The target is a cyclophilin-like domain-containing protein from Streptococcus, possibly just one domain of it. Its binding site spans several strands and neighbouring loops, mixing aromatic and polar side chains. All structures and binding outcomes here come from a predictive model, not from measurement.

Target sequence: MFLISIHEERFELQLLDSPAAREFEALLPLTIEMKHVNSNEVYATLGTRFTSEDKKAGQIYAGDLKLWNGEGLVLFYHDFPSQYAYTDLGTVVNVKGLAQALSHSSRVTFMKV

Starting binder, a 66-residue minibinder: DEALINYVIQKVFYGLGIAPSQNSEDFDYEEASAYLSEVIEELKEKGYSKEEIKEKASEEFEEYLQ

A model of the two together, with the target as the first chain:
């Protein structure tokens, strides 16, 4: 089972069964300081390039976890349409409280339990 | 070139932390895309590599946003 911990709140993460998601899983546990972008997402570079298969998002949903340009980790916390391409990594199962937790802290811990 | 245009837009937005992909009155994706298409075409005519185009177009786009 995978979890995201933000500001003493925990969120269940479901990872895809894909090369990118497996490479991400291999980095866990991972604590990373992320940067808010446009009040929609948090972003941080992972410092390494992953196997990726970029596809236009079309519609982004809160809780989507994606990889940008094979190197950037992106966690979305709002729903919106997007013209941009990403590689899907997984989703937060229940997004209730996710945006609020990220408003208190952008230090995000990803873990396997 | 759509992939290259989108890369440049996102690279700059993630670097600056501003609104990348929303319906914003202050950001017109179609206009920005058209601008970058012209910039990229000019850089290709000058013989720059794909990586050089990424860097130079990113600099041009930062100025465009200001």
């Amino acid at each position: 089972m995978f979890l995201i911990s933000i500001h003493e709140e925990r969120f269940e993460l479901q990872l895809l069964d894909s090369p990118a998601a497996r490479e991400f899983e291999a980095l866990l546990p991972l604590t990373i300081e992320m940067k808010h972008v446009n009040s929609n997402e948090v972003y941080a570079t992972l410092g390494t390039r992953f196997t990726s298969e970029d596809k236009k998002a079309g519609q982004i949903y809160a809780g989507d976890l994606k990889l940008w340009n094979g190197e950037g980790l992106v966690l979305f916390y709002h729903d919106f349409p997007s013209q941009y391409a990403y590689t899907d990594l997984g989703t937060v199962v229940n997004v209730k409280g996710l945006a609020q937790a990220l408003s208190h802290s952008s230090r995000v811990t990803f873990m396997k339990v | 070139d759509e992939a290259l245009i989108n890369y440049v837009i996102q690279k700059v937005f993630y670097g600056l932390g501003i609104a990348p992909s929303q319906n914003s009155e202050d950001f017109d994706y179609e206009e920005a895309s058209a601008y970058l298409s012209e910039v990229i075409e000019e850089l290709k005519e000058k013989g720059y590599s794909k990586e050089e185009i990424k860097e130079k177009a990113s600099e041009e786009f930062e100025e465009y946003l200001q």

The binder's first helix lies against the target's Tyr43, Trp68 and Tyr84, and a loop leads on to its second helix. Each design applies replacements to the baseline, the best binder so far.

## Design 1

We begin with E2I, I18W, S21L and Q22E. Binder Glu2 forms a salt bridge with target Lys56, Ile18 grazes target Val37 and Asn38, and Ser21 and Gln22 have no steady partners. Predicted affinity is reduced. The model cannot place this binder reliably. Isoleucine cannot form the salt bridge, which may contribute, and the baseline stands.

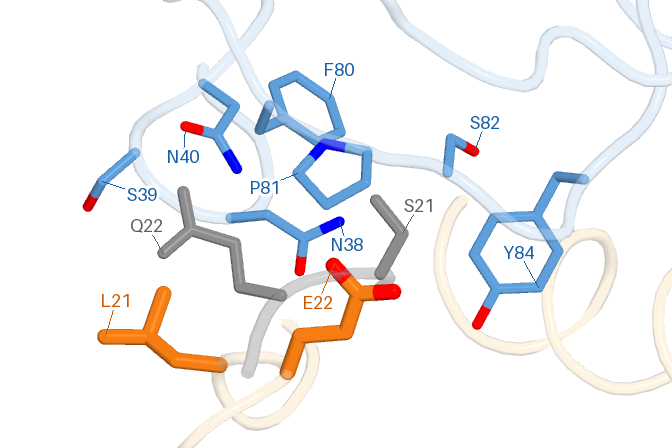
Q22E and S21L near target Asn38, Phe80 and Tyr84, with old side chains gray, new ones orange and target residues blue. Only one of the repeated predictions is pictured each time, with dashes for its possible hydrogen bonds; only those that persist from model to model count as bonds in the text.

## Design 2

Next come G17W and S21M, both in the loop. Binder Gly17 lightly touches the target from Lys35 to Asn38, while Ser21 has no lasting contact. Under these replacements, predicted binding is worse. No dependable pose emerges, so we discard them. The loop, as it stands, may not accommodate both larger side chains.

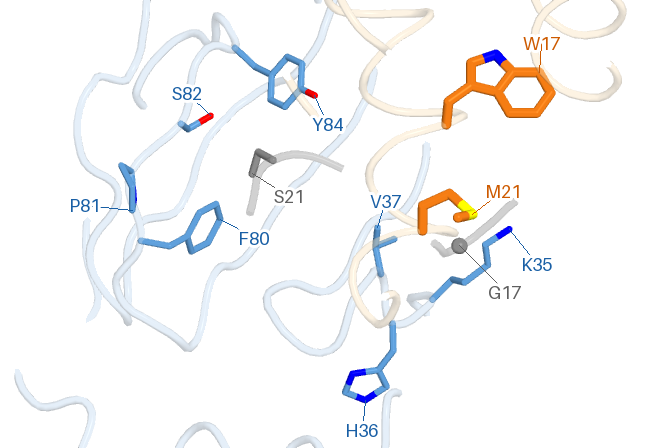
G17W and S21M laid onto the baseline's pose, near target Lys35, Val37 and Tyr84.

## Design 3

Consider Y14F with F27H. Binder Tyr14 sits against target Val37, Glu41, Tyr43 and Trp68 and hydrogen-bonds to Glu41 and Tyr86, while binder Phe27 brushes target Tyr84. Computed affinity decreases relative to the baseline, which we keep. The pose is uncertain, but phenylalanine lacks the hydroxyl for those hydrogen bonds, a plausible cause.

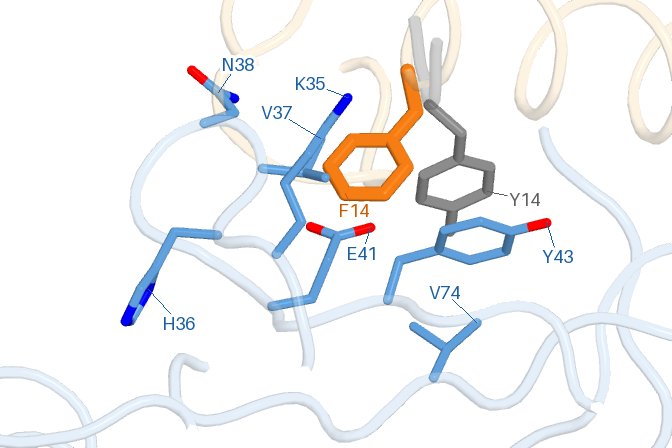
Y14F laid onto the baseline's pose, near target Val37, Glu41 and Tyr43.

## Design 4

This design combines N6V, L16V, P20K and Y29F. Binder Asn6 hydrogen-bonds to the backbone of target Gln83 and rests on Tyr84. Binder Leu16 and Pro20 skim target Lys35 and Asn38 respectively, and Tyr29 leans on target Gln83. In the model, the variant seems to bind less strongly than the baseline. Without a trustworthy pose we cannot apportion blame, and nothing carries forward.

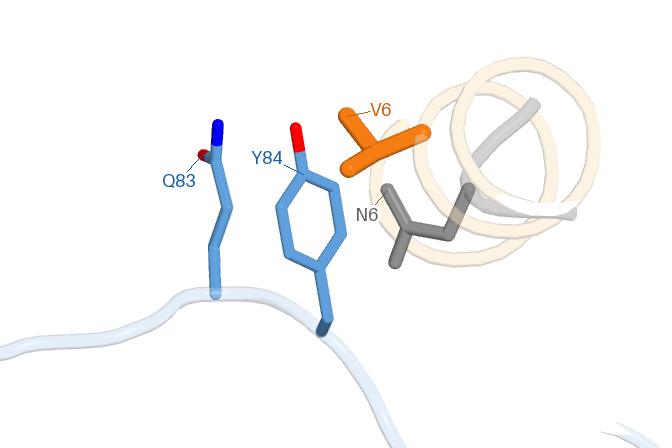
N6V beside target Gln83 and Tyr84.

## Design 5

Now take A19G and S21M. Binder Ala19 only grazes target Asn38, and Ser21 has no steady partner. The variant is predicted to bind more strongly and becomes the baseline.

Gly19 lightly touches target Val37 and Asn38, and Met21's backbone hydrogen-bonds to target Tyr84. Binder Asn6 leaves target Gln83 and Tyr84 and, along with Gln10, bonds to the backbone of target Ala85. Since S21M also appears in design 2, glycine's flexibility may be what lets the loop settle.

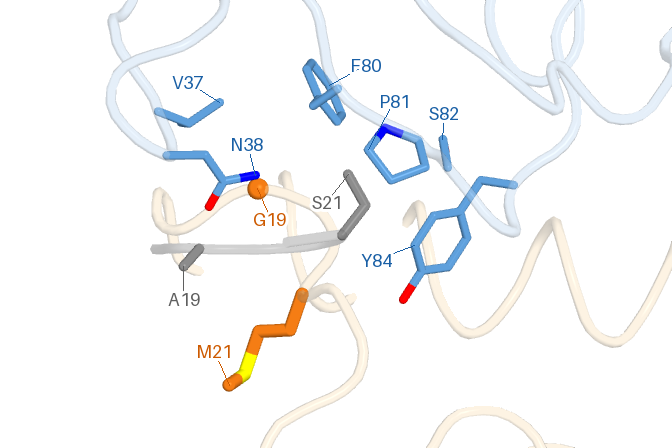
A19G and S21M near target Val37, Asn38 and Tyr84.

## Design 6

The replacements are F13S, G17W, D26F and K50E. Binder Phe13 brushes target Tyr84, Gly17 skims target His36 and Val37, and Asp26 and Lys50 lack steady contacts. Given these, the binder is expected to bind better, and all four carry forward.

Of the new residues, only Trp17 engages the target, lying against Lys35 and Tyr43. Binder Asn6 returns to target Tyr84, and Met21 now meets target Asn38. The indole plausibly covers surface that glycine leaves bare. Its different fate in design 2 suggests that the surrounding sequence matters.

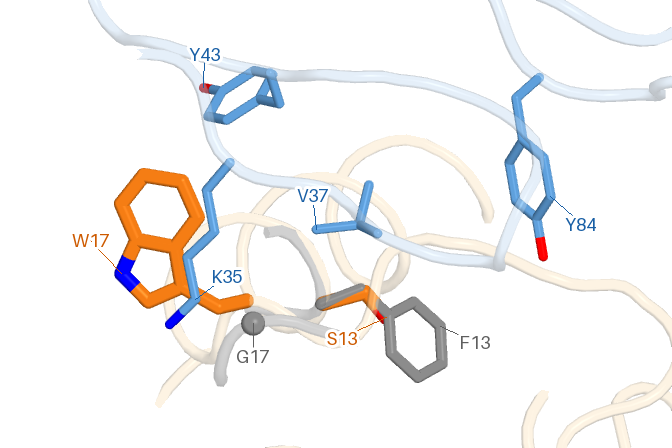
G17W and F13S near target Lys35, Tyr43 and Tyr84.

## Design 7

Here we make W17L, M21S and E63K. Binder Trp17 contacts target Lys35 and Tyr43, Met21 rests on target Asn38, and Glu63 has no steady partner. Predicted affinity improves, giving a new baseline.

Leu17 keeps only target Lys35, Ser21 grazes target Asn38 and Tyr84, and Lys63 stays uninvolved. These sparser contacts do not explain the gain.

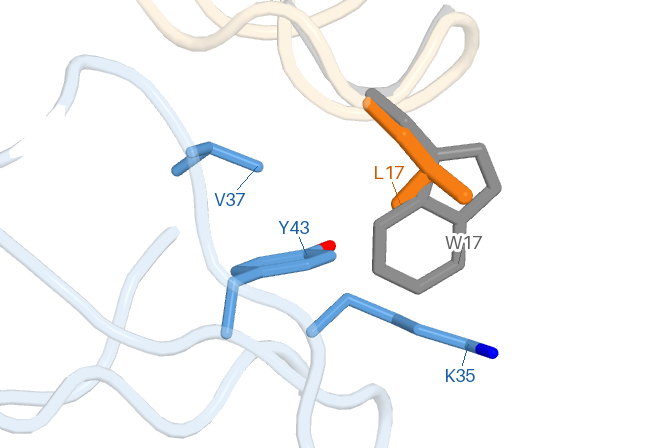
W17L beside target Lys35, Val37 and Tyr43.

## Design 8

Now we pair L17W with S21M. Binder Leu17 lies against target Lys35, and Ser21 lightly touches target Asn38 and Tyr84. Under this pair, computed binding is far worse, so the baseline stays.

Trp17 reaches target Lys35, Val37 and Tyr43, and Met21 rests on target Asn38. Nothing in these contacts accounts for the drop, especially as design 6 carries both residues.

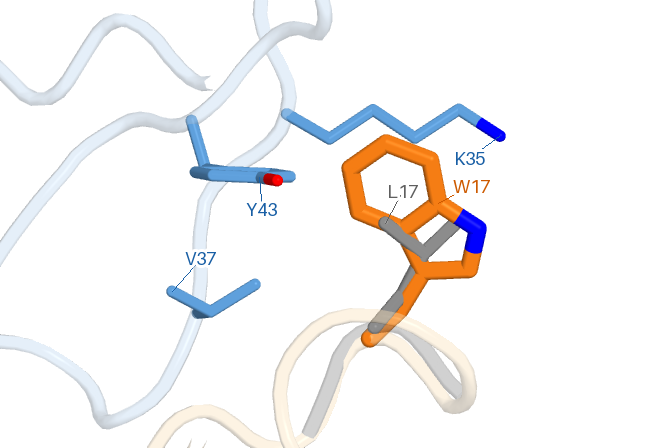
L17W beside target Lys35, Val37 and Tyr43.

## Design 9

This time L17W comes with A34S. Binder Leu17 contacts target Lys35, while Ala34, in the second helix, has no steady partner. Predicted affinity increases relative to the baseline, and we adopt both.

Trp17 again spans target Lys35, Val37 and Tyr43, a patch suited to a broad ring, while Ser34 makes no lasting contact. The contrast with design 8 suggests that Ser21 suits this background better than methionine, although Ser34 could also contribute.

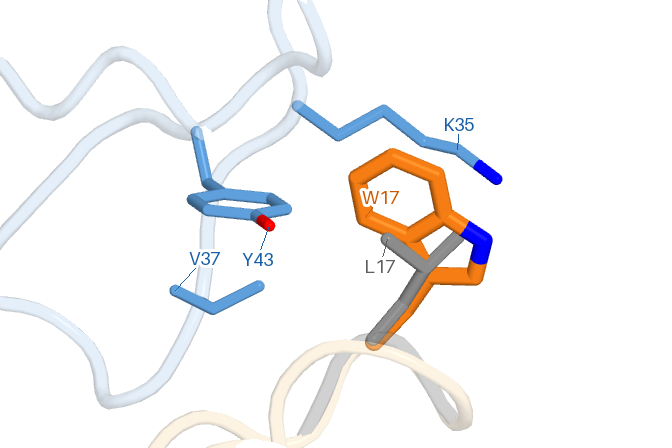
L17W with target Lys35, Val37 and Tyr43.

## Design 10

P20F, S21L and Q22T alter consecutive loop residues. In the current baseline, binder Pro20 rests on target Tyr84 and makes a backbone hydrogen bond to target Asn38. Ser21's backbone bonds to target Tyr84, and Gln22 bonds to target Gln83. The modelled variant appears to bind far less strongly and is dropped. No reliable pose remains, perhaps because these bonds depend on a particular loop shape.

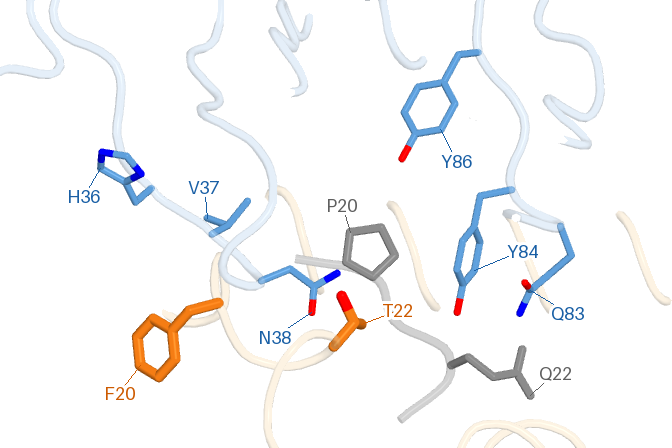
P20F and Q22T laid onto the baseline's pose, near target Asn38, Gln83 and Tyr84.

## Design 11

Take A3E with S21M. Binder Ala3 has no steady contact, and Ser21 bonds through its backbone to target Tyr84. The variant is predicted to bind far less strongly than the baseline, which stands. Its placement is uncertain. The result echoes design 8, suggesting that Met21 fits poorly in this later background, though Glu3 may share responsibility.

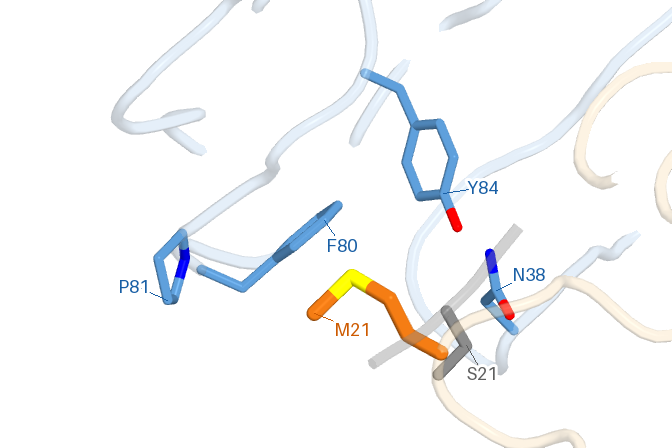
S21M near target Asn38, Phe80 and Tyr84.

## Design 12

Next are W17G and P20S. Binder Trp17 covers target Lys35, Val37 and Tyr43, and Pro20 engages target Asn38 and Tyr84. With these replacements, the binder is expected to bind far worse, so neither is kept.

Gly17 only skims the target, and Ser20 retains target Tyr84 but loses the bond to Asn38. Binder Gln10 also loses its bond to target Trp68, and Tyr29 its contact with target Tyr84. Less buried surface and a looser loop are likely causes.

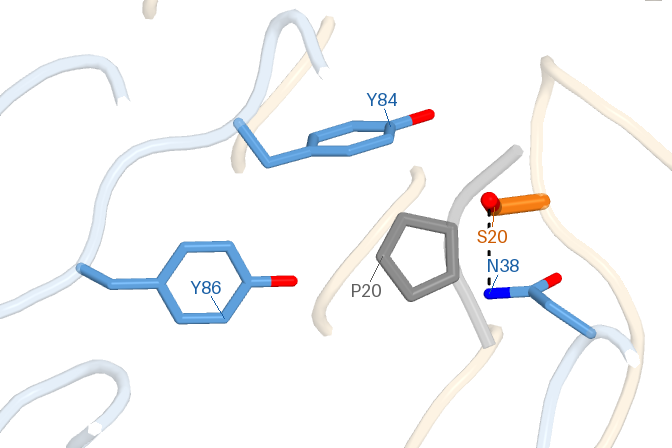
P20S near target Asn38, Tyr84 and Tyr86.

## Design 13

This design carries E2S, N6Q, Y14F and G19H. Binder Glu2 pairs with target Lys56, and Asn6 rests on target Tyr84. Tyr14 bonds to target Glu41 and Tyr86 amid aromatic neighbours, and Gly19 grazes target Val37 and Asn38. Predicted affinity is greatly reduced, and we keep the baseline. There is no credible pose. Losing the salt bridge and hydroxyl, as in designs 1 and 3 respectively, may matter.

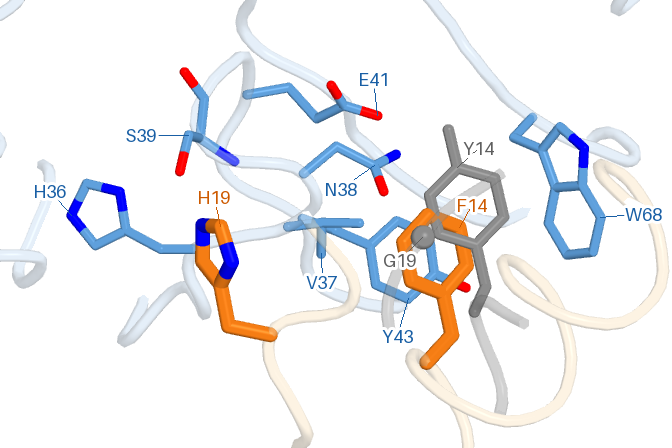
Y14F and G19H near target Val37, Asn38, Glu41 and Tyr43.

## Design 14

Consider G19P, P20D and Y29F. Binder Gly19 brushes target Val37 and Asn38, Pro20 engages target Asn38 and Tyr84, and Tyr29 lies against target Gln83 and Tyr84. Under these replacements, modelled binding is far worse, and they are discarded. The pose is unresolved. Moving proline's rigid ring one place earlier may distort the loop.

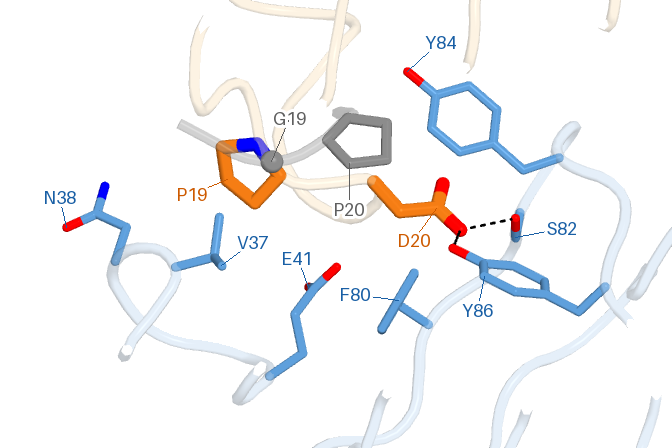
G19P and P20D near target Val37, Asn38 and Tyr84.

## Design 15

Now come Y7F, Q10L, K11M and I18L. Binder Tyr7, Gln10 and Lys11 all contact target Trp68. Gln10 also rests on target Tyr84 and hydrogen-bonds to Trp68 and the Ala85 backbone, while binder Ile18 bonds backbone to backbone with target Asn38. Computed affinity falls far below that of the baseline, which stays. No convincing pose forms. Leucine cannot reproduce Gln10's side-chain hydrogen bonding, one possible cause.

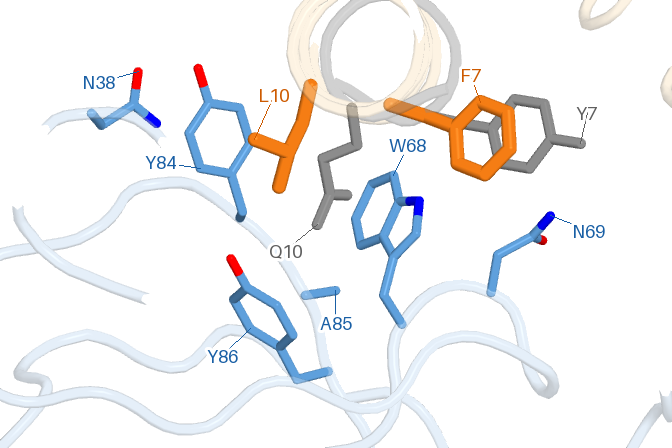
Q10L and Y7F near target Trp68, Tyr84 and Ala85.

## Design 16

Here we make K11R, I18R, F27N and Y29L. Binder Lys11 lies along target Trp68, and Ile18's backbone bonds to target Asn38. Phe27 grazes target Tyr84, and Tyr29 covers target Gln83 and Tyr84. The variant seems, by prediction, to bind far less strongly and is set aside. The model finds no settled pose, possibly because two aromatic rings near target Tyr84 are gone.

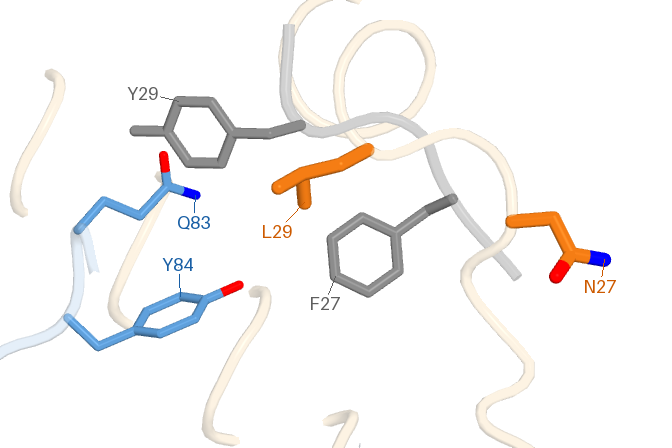
Y29L and F27N near target Gln83 and Tyr84.

## Design 17

The replacements are W17G, P20L, S21P and F26K. Binder Trp17 spans target Lys35, Val37 and Tyr43, Pro20 and Ser21 bond to target Asn38 and Tyr84 respectively, and Phe26 has no steady partner. The variant is predicted to bind far less strongly, so the baseline is unchanged.

Gly17 and Leu20 merely brush the target, while Pro21 and Lys26 have no lasting contact. Binder Gly15 gains a backbone bond to target Lys35, but Gln10 and Gln22 lose their bonds to target Ala85 and Gln83. The loop probably loses its grip, as in design 12.

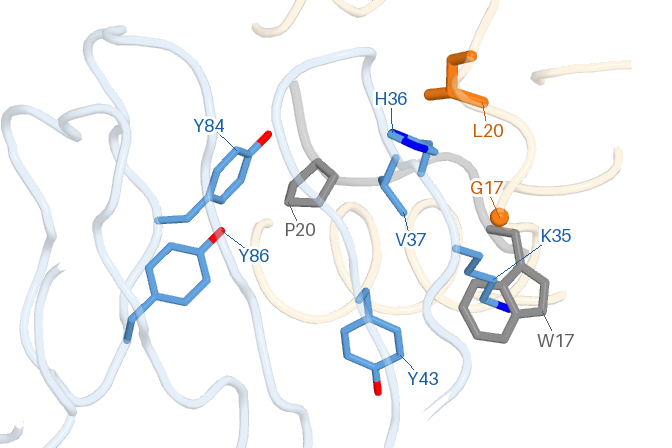
W17G and P20L near target Lys35, Val37, Tyr43 and Tyr84.

## What this target wants

The best binder is design 9, with a confidently modelled interface and far better predicted binding than the start. It carries F13S, G17W, A19G, D26F, A34S, K50E and E63K.

Final sequence: DEALINYVIQKVSYGLWIGPSQNSEFFDYEEASSYLSEVIEELKEKGYSEEEIKEKASEEFEKYLQ

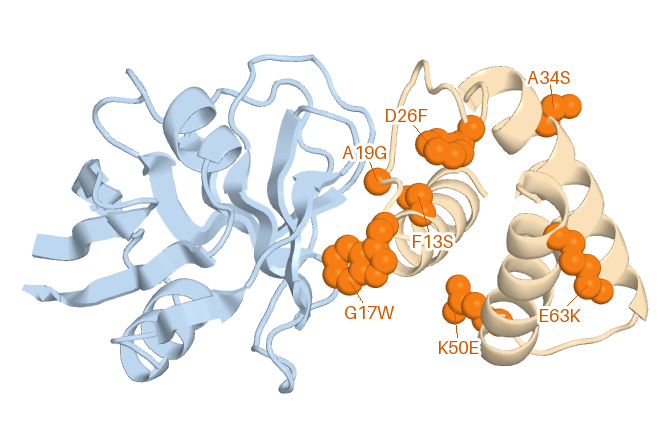
The whole final complex, target pale blue and binder pale orange, with side chains that differ from the start as orange spheres.

Since replacements always come in groups, each position's role is an inference. In the first helix, the predictions favor Tyr14, whose ring nestles among target Val37, Tyr43, Trp68 and Tyr86 while its hydroxyl can bond to Glu41 and Tyr86. They also favor a polar Gln10 between target Trp68 and Tyr84, and an acidic Glu2 facing target Lys56. Binder Tyr7 and Lys11 flank target Trp68, while Asn6, Ile9 and Tyr29 surround target Tyr84.

In the loop, the predictions favor a large hydrophobic residue at position 17, with tryptophan in the best design, followed by flexible Gly19, rigid Pro20 and, in the later designs, small Ser21. This arrangement lets the backbone at binder positions 18, 20 and 21 bond to target Asn38 and Tyr84, and lets Gln22 reach target Gln83.

They disfavor designs that strip hydrogen-bonding groups from Gln10 or Tyr14, remove Glu2's charge, return position 17 to glycine or replace Pro20.